The Shiga toxin A subunit of Enterobacterales poses a mixed chemical problem at this site: a sheet offers backbone hydrogen bonds and hydrophobic side chains, while neighbouring helices mingle nonpolar, polar and charged groups. A binder has to cover the greasy surface without leaving polar atoms unpartnered. All structures and outcomes here are computed predictions, plausible but untested by experiment.

Target sequence: MINHYVLSLALALLPFAGYTADTSGSECAARGHYAEEMLLSAITKEGVNGIERDKTIVEVLNLSLVSDALAHQFAQKDAITGKGLLLKDYFDIYHNNGAMNLTVKYTYTNVKGAKNVYIVSSILNNDECSVRFNGYLTLSREF

Starting minibinder, 69 residues: NDDDGKIFTAPLELTADELGADEDMTVTVHGKGPDGAVLWLKDLVDNGQSGAKFLKKLLKKFKAKLKAQ

In silico complex, binder last:
Amino acid sequence: MINHYVLSLALALLPFAGYTADTSGSECAARGHYAEEMLLSAITKEGVNGIERDKTIVEVLNLSLVSDALAHQFAQKDAITGKGLLLKDYFDIYHNNGAMNLTVKYTYTNVKGAKNVYIVSSILNNDECSVRFNGYLTLSREF
Amino acid sequence: NDDDGKIFTAPLELTADELGADEDMTVTVHGKGPDGAVLWLKDLVDNGQSGAKFLKKLLKKFKAKLKAQ
């Protein structure tokens, strides 16, 4: 039996009226998938450790098709800094095959009850979660 | 490959007055570069719902910080 509608609390400073979980976004947002793996890799380099994985809260904030403009701008940037693909190839990767921009809030807790809060942006498509890591926000870092 | 192994990091000090909130906060923007971070933050603002007001102020402050250097 599935509870399909979860009204999640938003960021402490932002009143979110709610969100609708998308099954494809739900899979890519889950612990241990691309968005979180890239986040954990980055914050481990910043000295974050001691996360109690069973206490992690995952909240999908947005899942929307990558617009023509956004795909083009990412493709322009990556074609300049990359060494293997043309702008049109990056555009196809970021725009076609059902490409969607996924935004997820991860709340981590350590053994002392301290909390870190992050928002992560990435691109997924019909085939994989690992199309592009866009970056993240640190909203709170207690550990 | 545009992963150079270094993540751009920019802490932003946001006052309670700027946020229309009860408390100050520090929000840190991370990404593959400041222009890339502007792109995905603007997309989040454009697609956001009730949280767009905070994100607009964050984006404005981030752009101002980039301009000042």
């Amino acid at each position: 039996m599935i509870n399909h509608y979860v009204l999640s609390l938003a960021l402490a400073l932002l009143p979110f009226a709610g969100y609708t979980a998308d099954t494809s976004g739900s899979e890519c947002a889950a612990r241990g998938h691309y968005a979180e793996e890239m986040l954990l890799s980055a914050i481990t380099k910043e000295g974050v450790n001691g996360i109690e994985r069973d206490k992690t809260i995952v909240e999908v904030l947005n899942l929307s098709l990558v617009s023509d403009a956004l795909a083009h701008q990412f493709a322009q940037k990556d074609a300049i800094t990359g060494k293997g693909l043309l702008l049109k190839d990056y555009f196809d990767i970021y725009h076609n095959n059902g490409a969607m921009n996924l935004t997820v809030k991860y709340t981590y807790t350590n053994v002392k009850g301290a909390k870190n809060v992050y928002i992560v942006s990435s691109i997924l498509n019909n085939d994989e979660c690992s199309v592009r890591f866009n970056g993240y926000l640190t909203l709170s870092r207690e550990f | 490959n545009d992963d150079d192994g270094k993540i751009f990091t920019a802490p932003l000090e946001l006052t309670a007055d700027e946020l229309g909130a009860d408390e100050d906060m520090t929000v840190t923007v991370h990404g593959k570069g400041p222009d890339g971070a502007v792109l995905w933050l603007k997309d989040l603002v454009d697609n956001g719902q009730s949280g767009a007001k905070f994100l607009k102020k964050l984006l404005k402050k981030f752009k101002a910080k980039l301009k000042a250097q």

## Variant 1

The mutations are N to F at position 1 and S to I at position 50, both in loops, and W to R at position 40 in the first helix. Predicted affinity decreases sharply, and no reliable complex emerges. Binder W40 normally lies against target S121 and N134 through L137, where a charge plausibly fits poorly, though the other mutations may contribute.

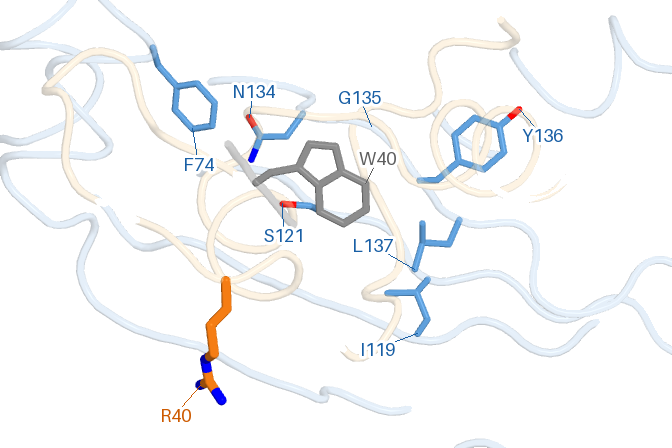
W to R at position 40, overlaid on the parent pose, with the old side chain gray, the new one orange and target residues, including Y136 and L137, blue. These views use one predicted model apiece and draw its polar contacts as dashes; the description keeps to bonds found in a majority of the models.

## Variant 2

G to S at position 31 (second strand), L to K at position 44 (first helix) and F to L at position 54 (second helix) bring a large predicted loss. The binder shifts, K44 only grazes target T103 where leucine packed, and position 54 loses target L14. Reduced hydrophobic packing is a likely cause.

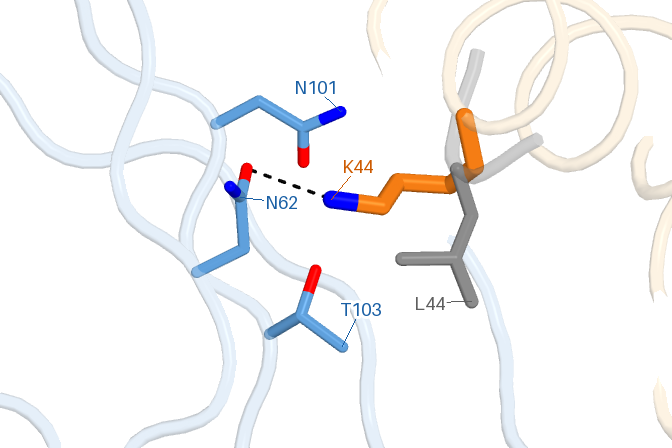
L to K at position 44, beside target N62, N101 and T103.

## Variant 3

H to F at position 30, in the second strand, is predicted to impair binding severely. Binder H30 pairs its backbone with target Y136 and also hydrogen-bonds to Y136 and T138. With phenylalanine the binder cannot be placed reliably, suggesting that a ring without polar atoms is insufficient.

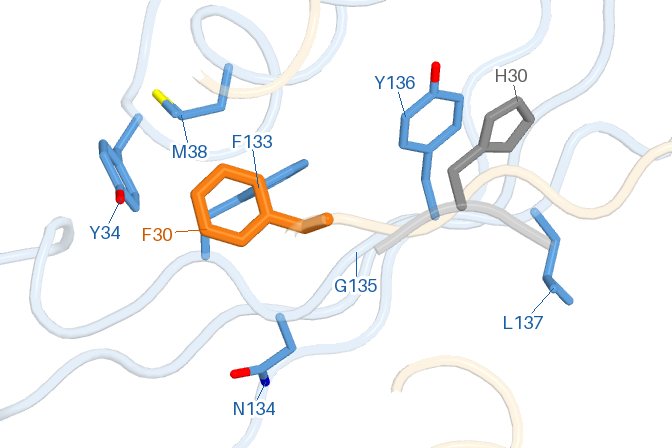
H to F at position 30, overlaid on the parent pose near target Y136 and L137.

## Variant 4

The first helix takes L to M at position 39, W to Y at position 40 and L to F at position 44. The modelled interaction gets much weaker, with no dependable pose. The original leucines rest on target Q73, F74 and T103, so fit may matter beyond hydrophobicity, but no mutation is isolated.

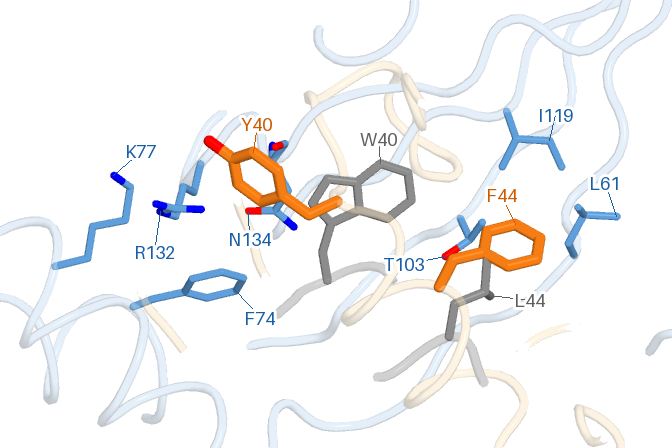
W to Y at position 40 and L to F at position 44, overlaid on the parent pose near target F74 and T103.

## Variant 5

H to L at position 30 is expected to reduce affinity greatly. The binder shifts, and this strand residue's backbone pairs with target T138 instead of Y136, displacing binder T28. Histidine's side-chain hydrogen bonds may help hold the strands in register.

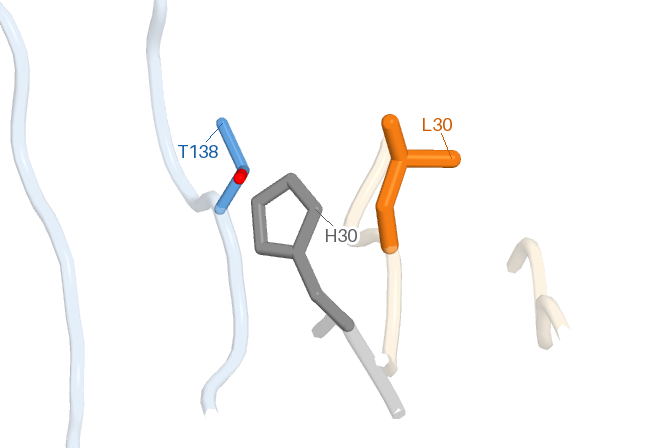
H to L at position 30 near target T138, with the parent overlaid on the new pose.

## Variant 6

Combining T to P at position 28, H to F at position 30 and L to I at position 41 gives a large predicted loss and no credible complex. Proline lacks the amide hydrogen used in strand pairing, here with target T138, and isoleucine reshapes a helix contact with target L137. However, the phenylalanine is already damaging alone.

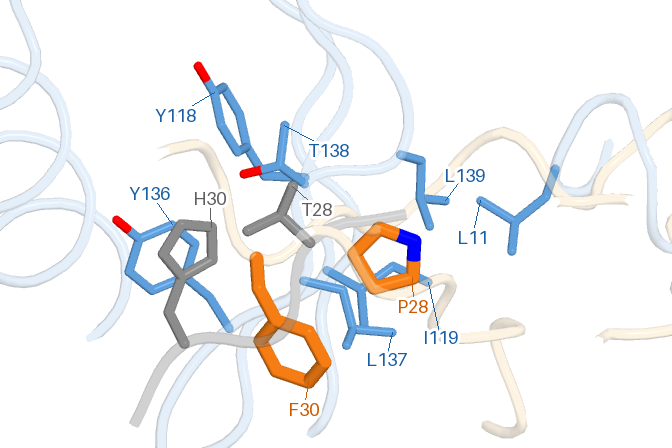
H to F at position 30 and T to P at position 28, overlaid on the parent pose near target Y136 and T138.

## Variant 7

With H to R at position 30, predicted affinity decreases steeply, and the binder's placement becomes uncertain. Arginine donates hydrogen bonds but is long and charged. Alongside the phenylalanine and leucine results, this suggests that target Y136 and T138 suit a compact polar ring.

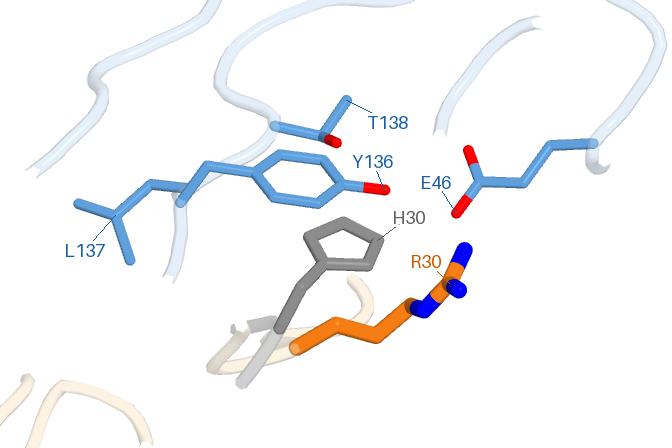
H to R at position 30, overlaid on the parent pose near target Y136 and T138.

## Variant 8

V to A at position 27, in the second strand, is predicted to improve binding, and this becomes the parent sequence. Alanine merely brushes target L139, where valine packed, so local contacts do not explain the gain. It may come from binder K32, which adds hydrogen bonds to target K77 and the F133 backbone.

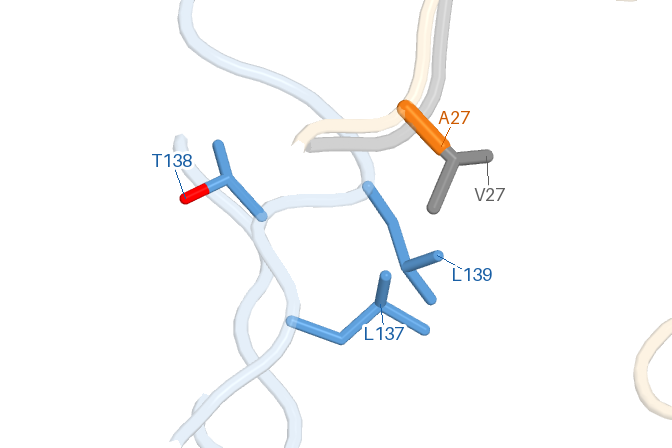
V to A at position 27, beside target L137, T138 and L139.

## Variant 9

After G to D at position 33, in a loop, the modelled interaction gets stronger, and the mutation is carried forward. Glycine hardly reaches target K77, whereas aspartate rests against it and hydrogen-bonds to target Q73, plausibly suiting this polar, positive patch. Binder K32 gains a salt bridge with target D78, while binder D35 loses its bridge to K77.

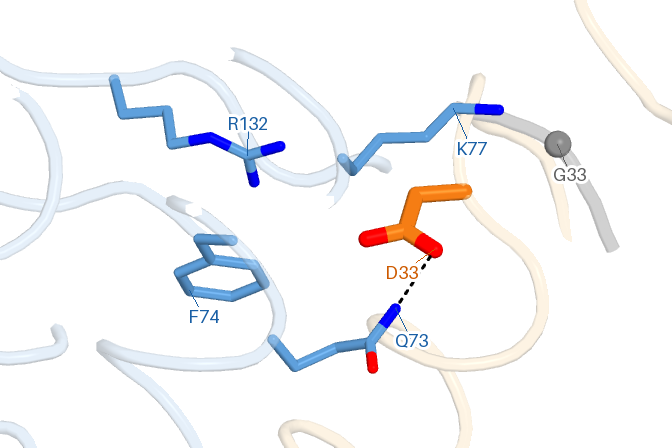
G to D at position 33, beside target Q73 and K77.

## Variant 10

D to Y at position 35, G to W at position 36 and L to V at position 39, all in the first helix, are expected to reduce affinity heavily. W36 takes the target surface that binder W40 occupies in the starting design, W40 moves toward target T103, and binder K32 loses its salt bridge. The added bulk probably forces this shift.

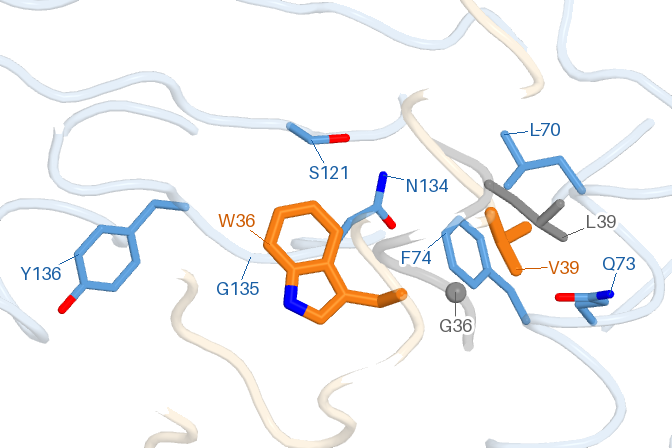
G to W at position 36 and L to V at position 39, near target L70, Q73 and Y136.

## Variant 11

D to N at position 43, in the first helix, produces a predicted loss. Aspartate hydrogen-bonds to target N62, S64 and N101, which the similarly sized asparagine only skims. This cluster appears to prefer a charged acceptor to a neutral amide.

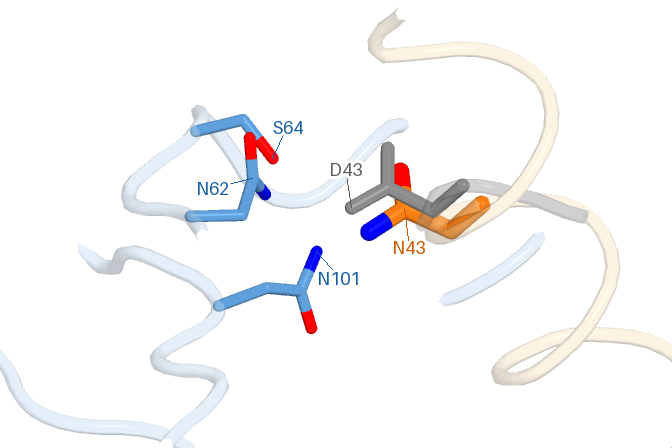
D to N at position 43, beside target N62, S64 and N101.

## Variant 12

A to V at position 27, D to K at position 35 and G to D at position 51 are together expected to enhance affinity, and all enter the parent sequence. Valine restores packing against target L139, K35 lies against target Q73 as aspartate did, and loop residue D51 has no lasting partner. Binder W40 and S50 gain contact with target L137 and L61, respectively. Credit cannot be assigned, especially as alanine outranks valine in variant 8.

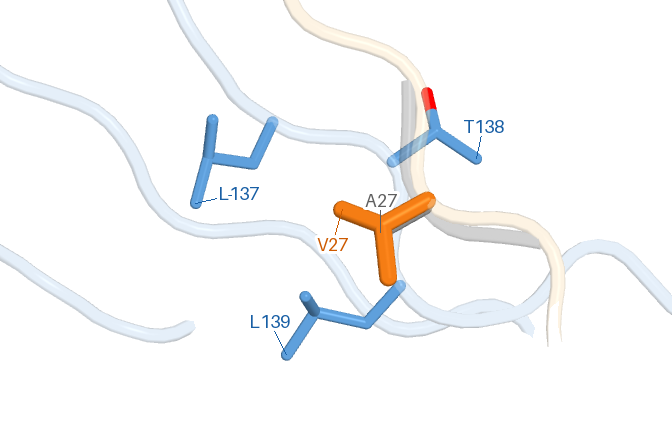
A to V at position 27, beside target L137, T138 and L139.

## Variant 13

S to K at position 50 leaves predicted affinity about the same, so the parent sequence stays. This loop residue loses target L61 while binder W40 gains target F74. Either the changes offset each other or the loop contact matters little.

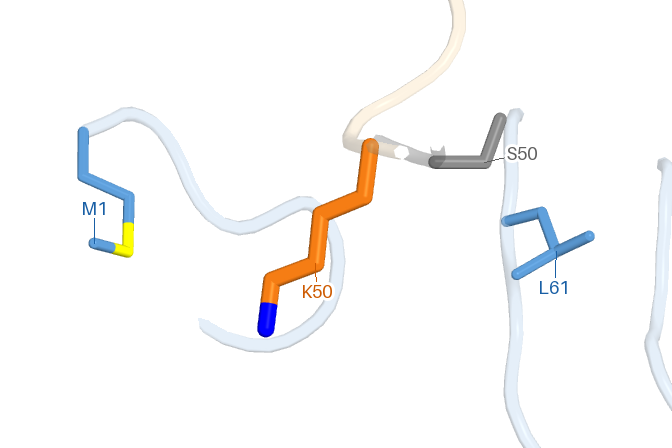
S to K at position 50, with target M1 and L61.

## Variant 14

The modelled interaction holds steady with Q to A at position 49, which is not retained. The loop keeps its backbone hydrogen bond to target L61, a contact that needs no glutamine side chain.

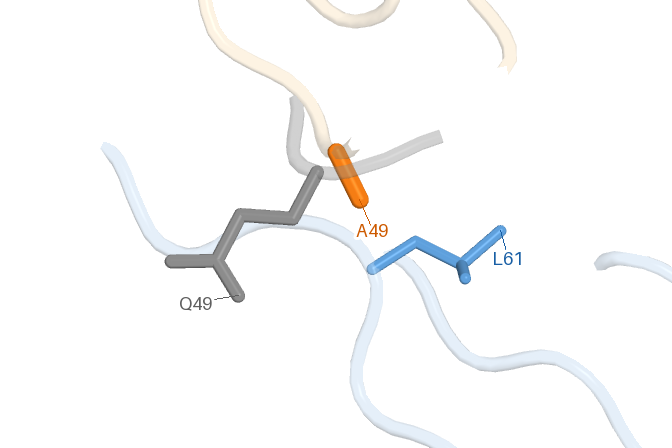
Q to A at position 49, beside target L61.

## Variant 15

N to E at position 47, in the first helix, brings no clear predicted gain or loss and is set aside. Both residues make only glancing contact with target N62 and S64. Binder D43 loses its hydrogen bonds to them, suggesting that its network need not be complete.

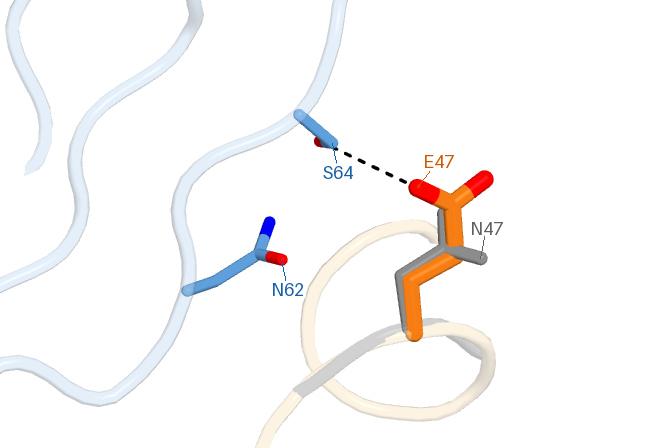
N to E at position 47, beside target N62 and S64.

## Variant 16

With D to Y at position 3, predicted binding is essentially unchanged, and the parent sequence stands. This loop residue gives up its contact with target T81, which therefore seems dispensable.

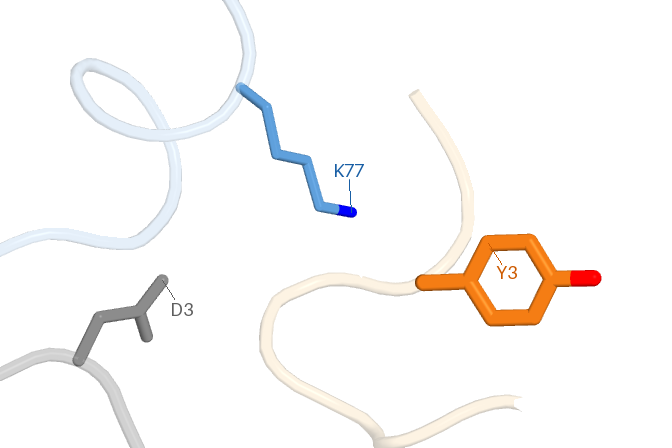
D to Y at position 3 with target K77, the parent overlaid on the new pose.

## What the predictions favor

Variant 12 ranks best overall, with much stronger predicted binding than the start. Its net mutations are G to D at position 33, D to K at position 35 and G to D at position 51.

Final sequence: NDDDGKIFTAPLELTADELGADEDMTVTVHGKDPKGAVLWLKDLVDNGQSDAKFLKKLLKKFKAKLKAQ

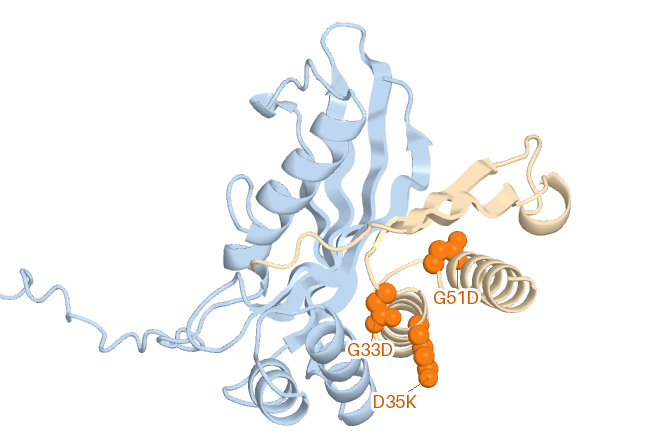
The final complex, with the target pale blue, the binder pale orange and side chains that differ from the start as orange spheres.

The predictions favor a binder strand that pairs through T28 and H30 with target T138 and Y136, with histidine preferred over every replacement tried. Hydrophobic side chains surround this pairing: binder M25, V27 and F54 cover target L139, and binder V29, W40 and L41 cover target L137. Binder L39 meets target L70 and Q73, and binder L44 meets target L61 and T103.

At the polar margins, the predictions favor aspartate at position 33 beside target Q73 and K77, and at position 43 facing target N62, S64 and N101, while binder K32 pairs with target D78. Binder positions 3, 47, 49 and 50 tolerate the single mutations tried. The predictions argue against replacing H30 or neutralizing D43. Less certainly, since these mutations come in combinations, they also disfavor proline in the pairing strand, bulk at position 36, and charged or reshaped side chains at positions 40 and 44.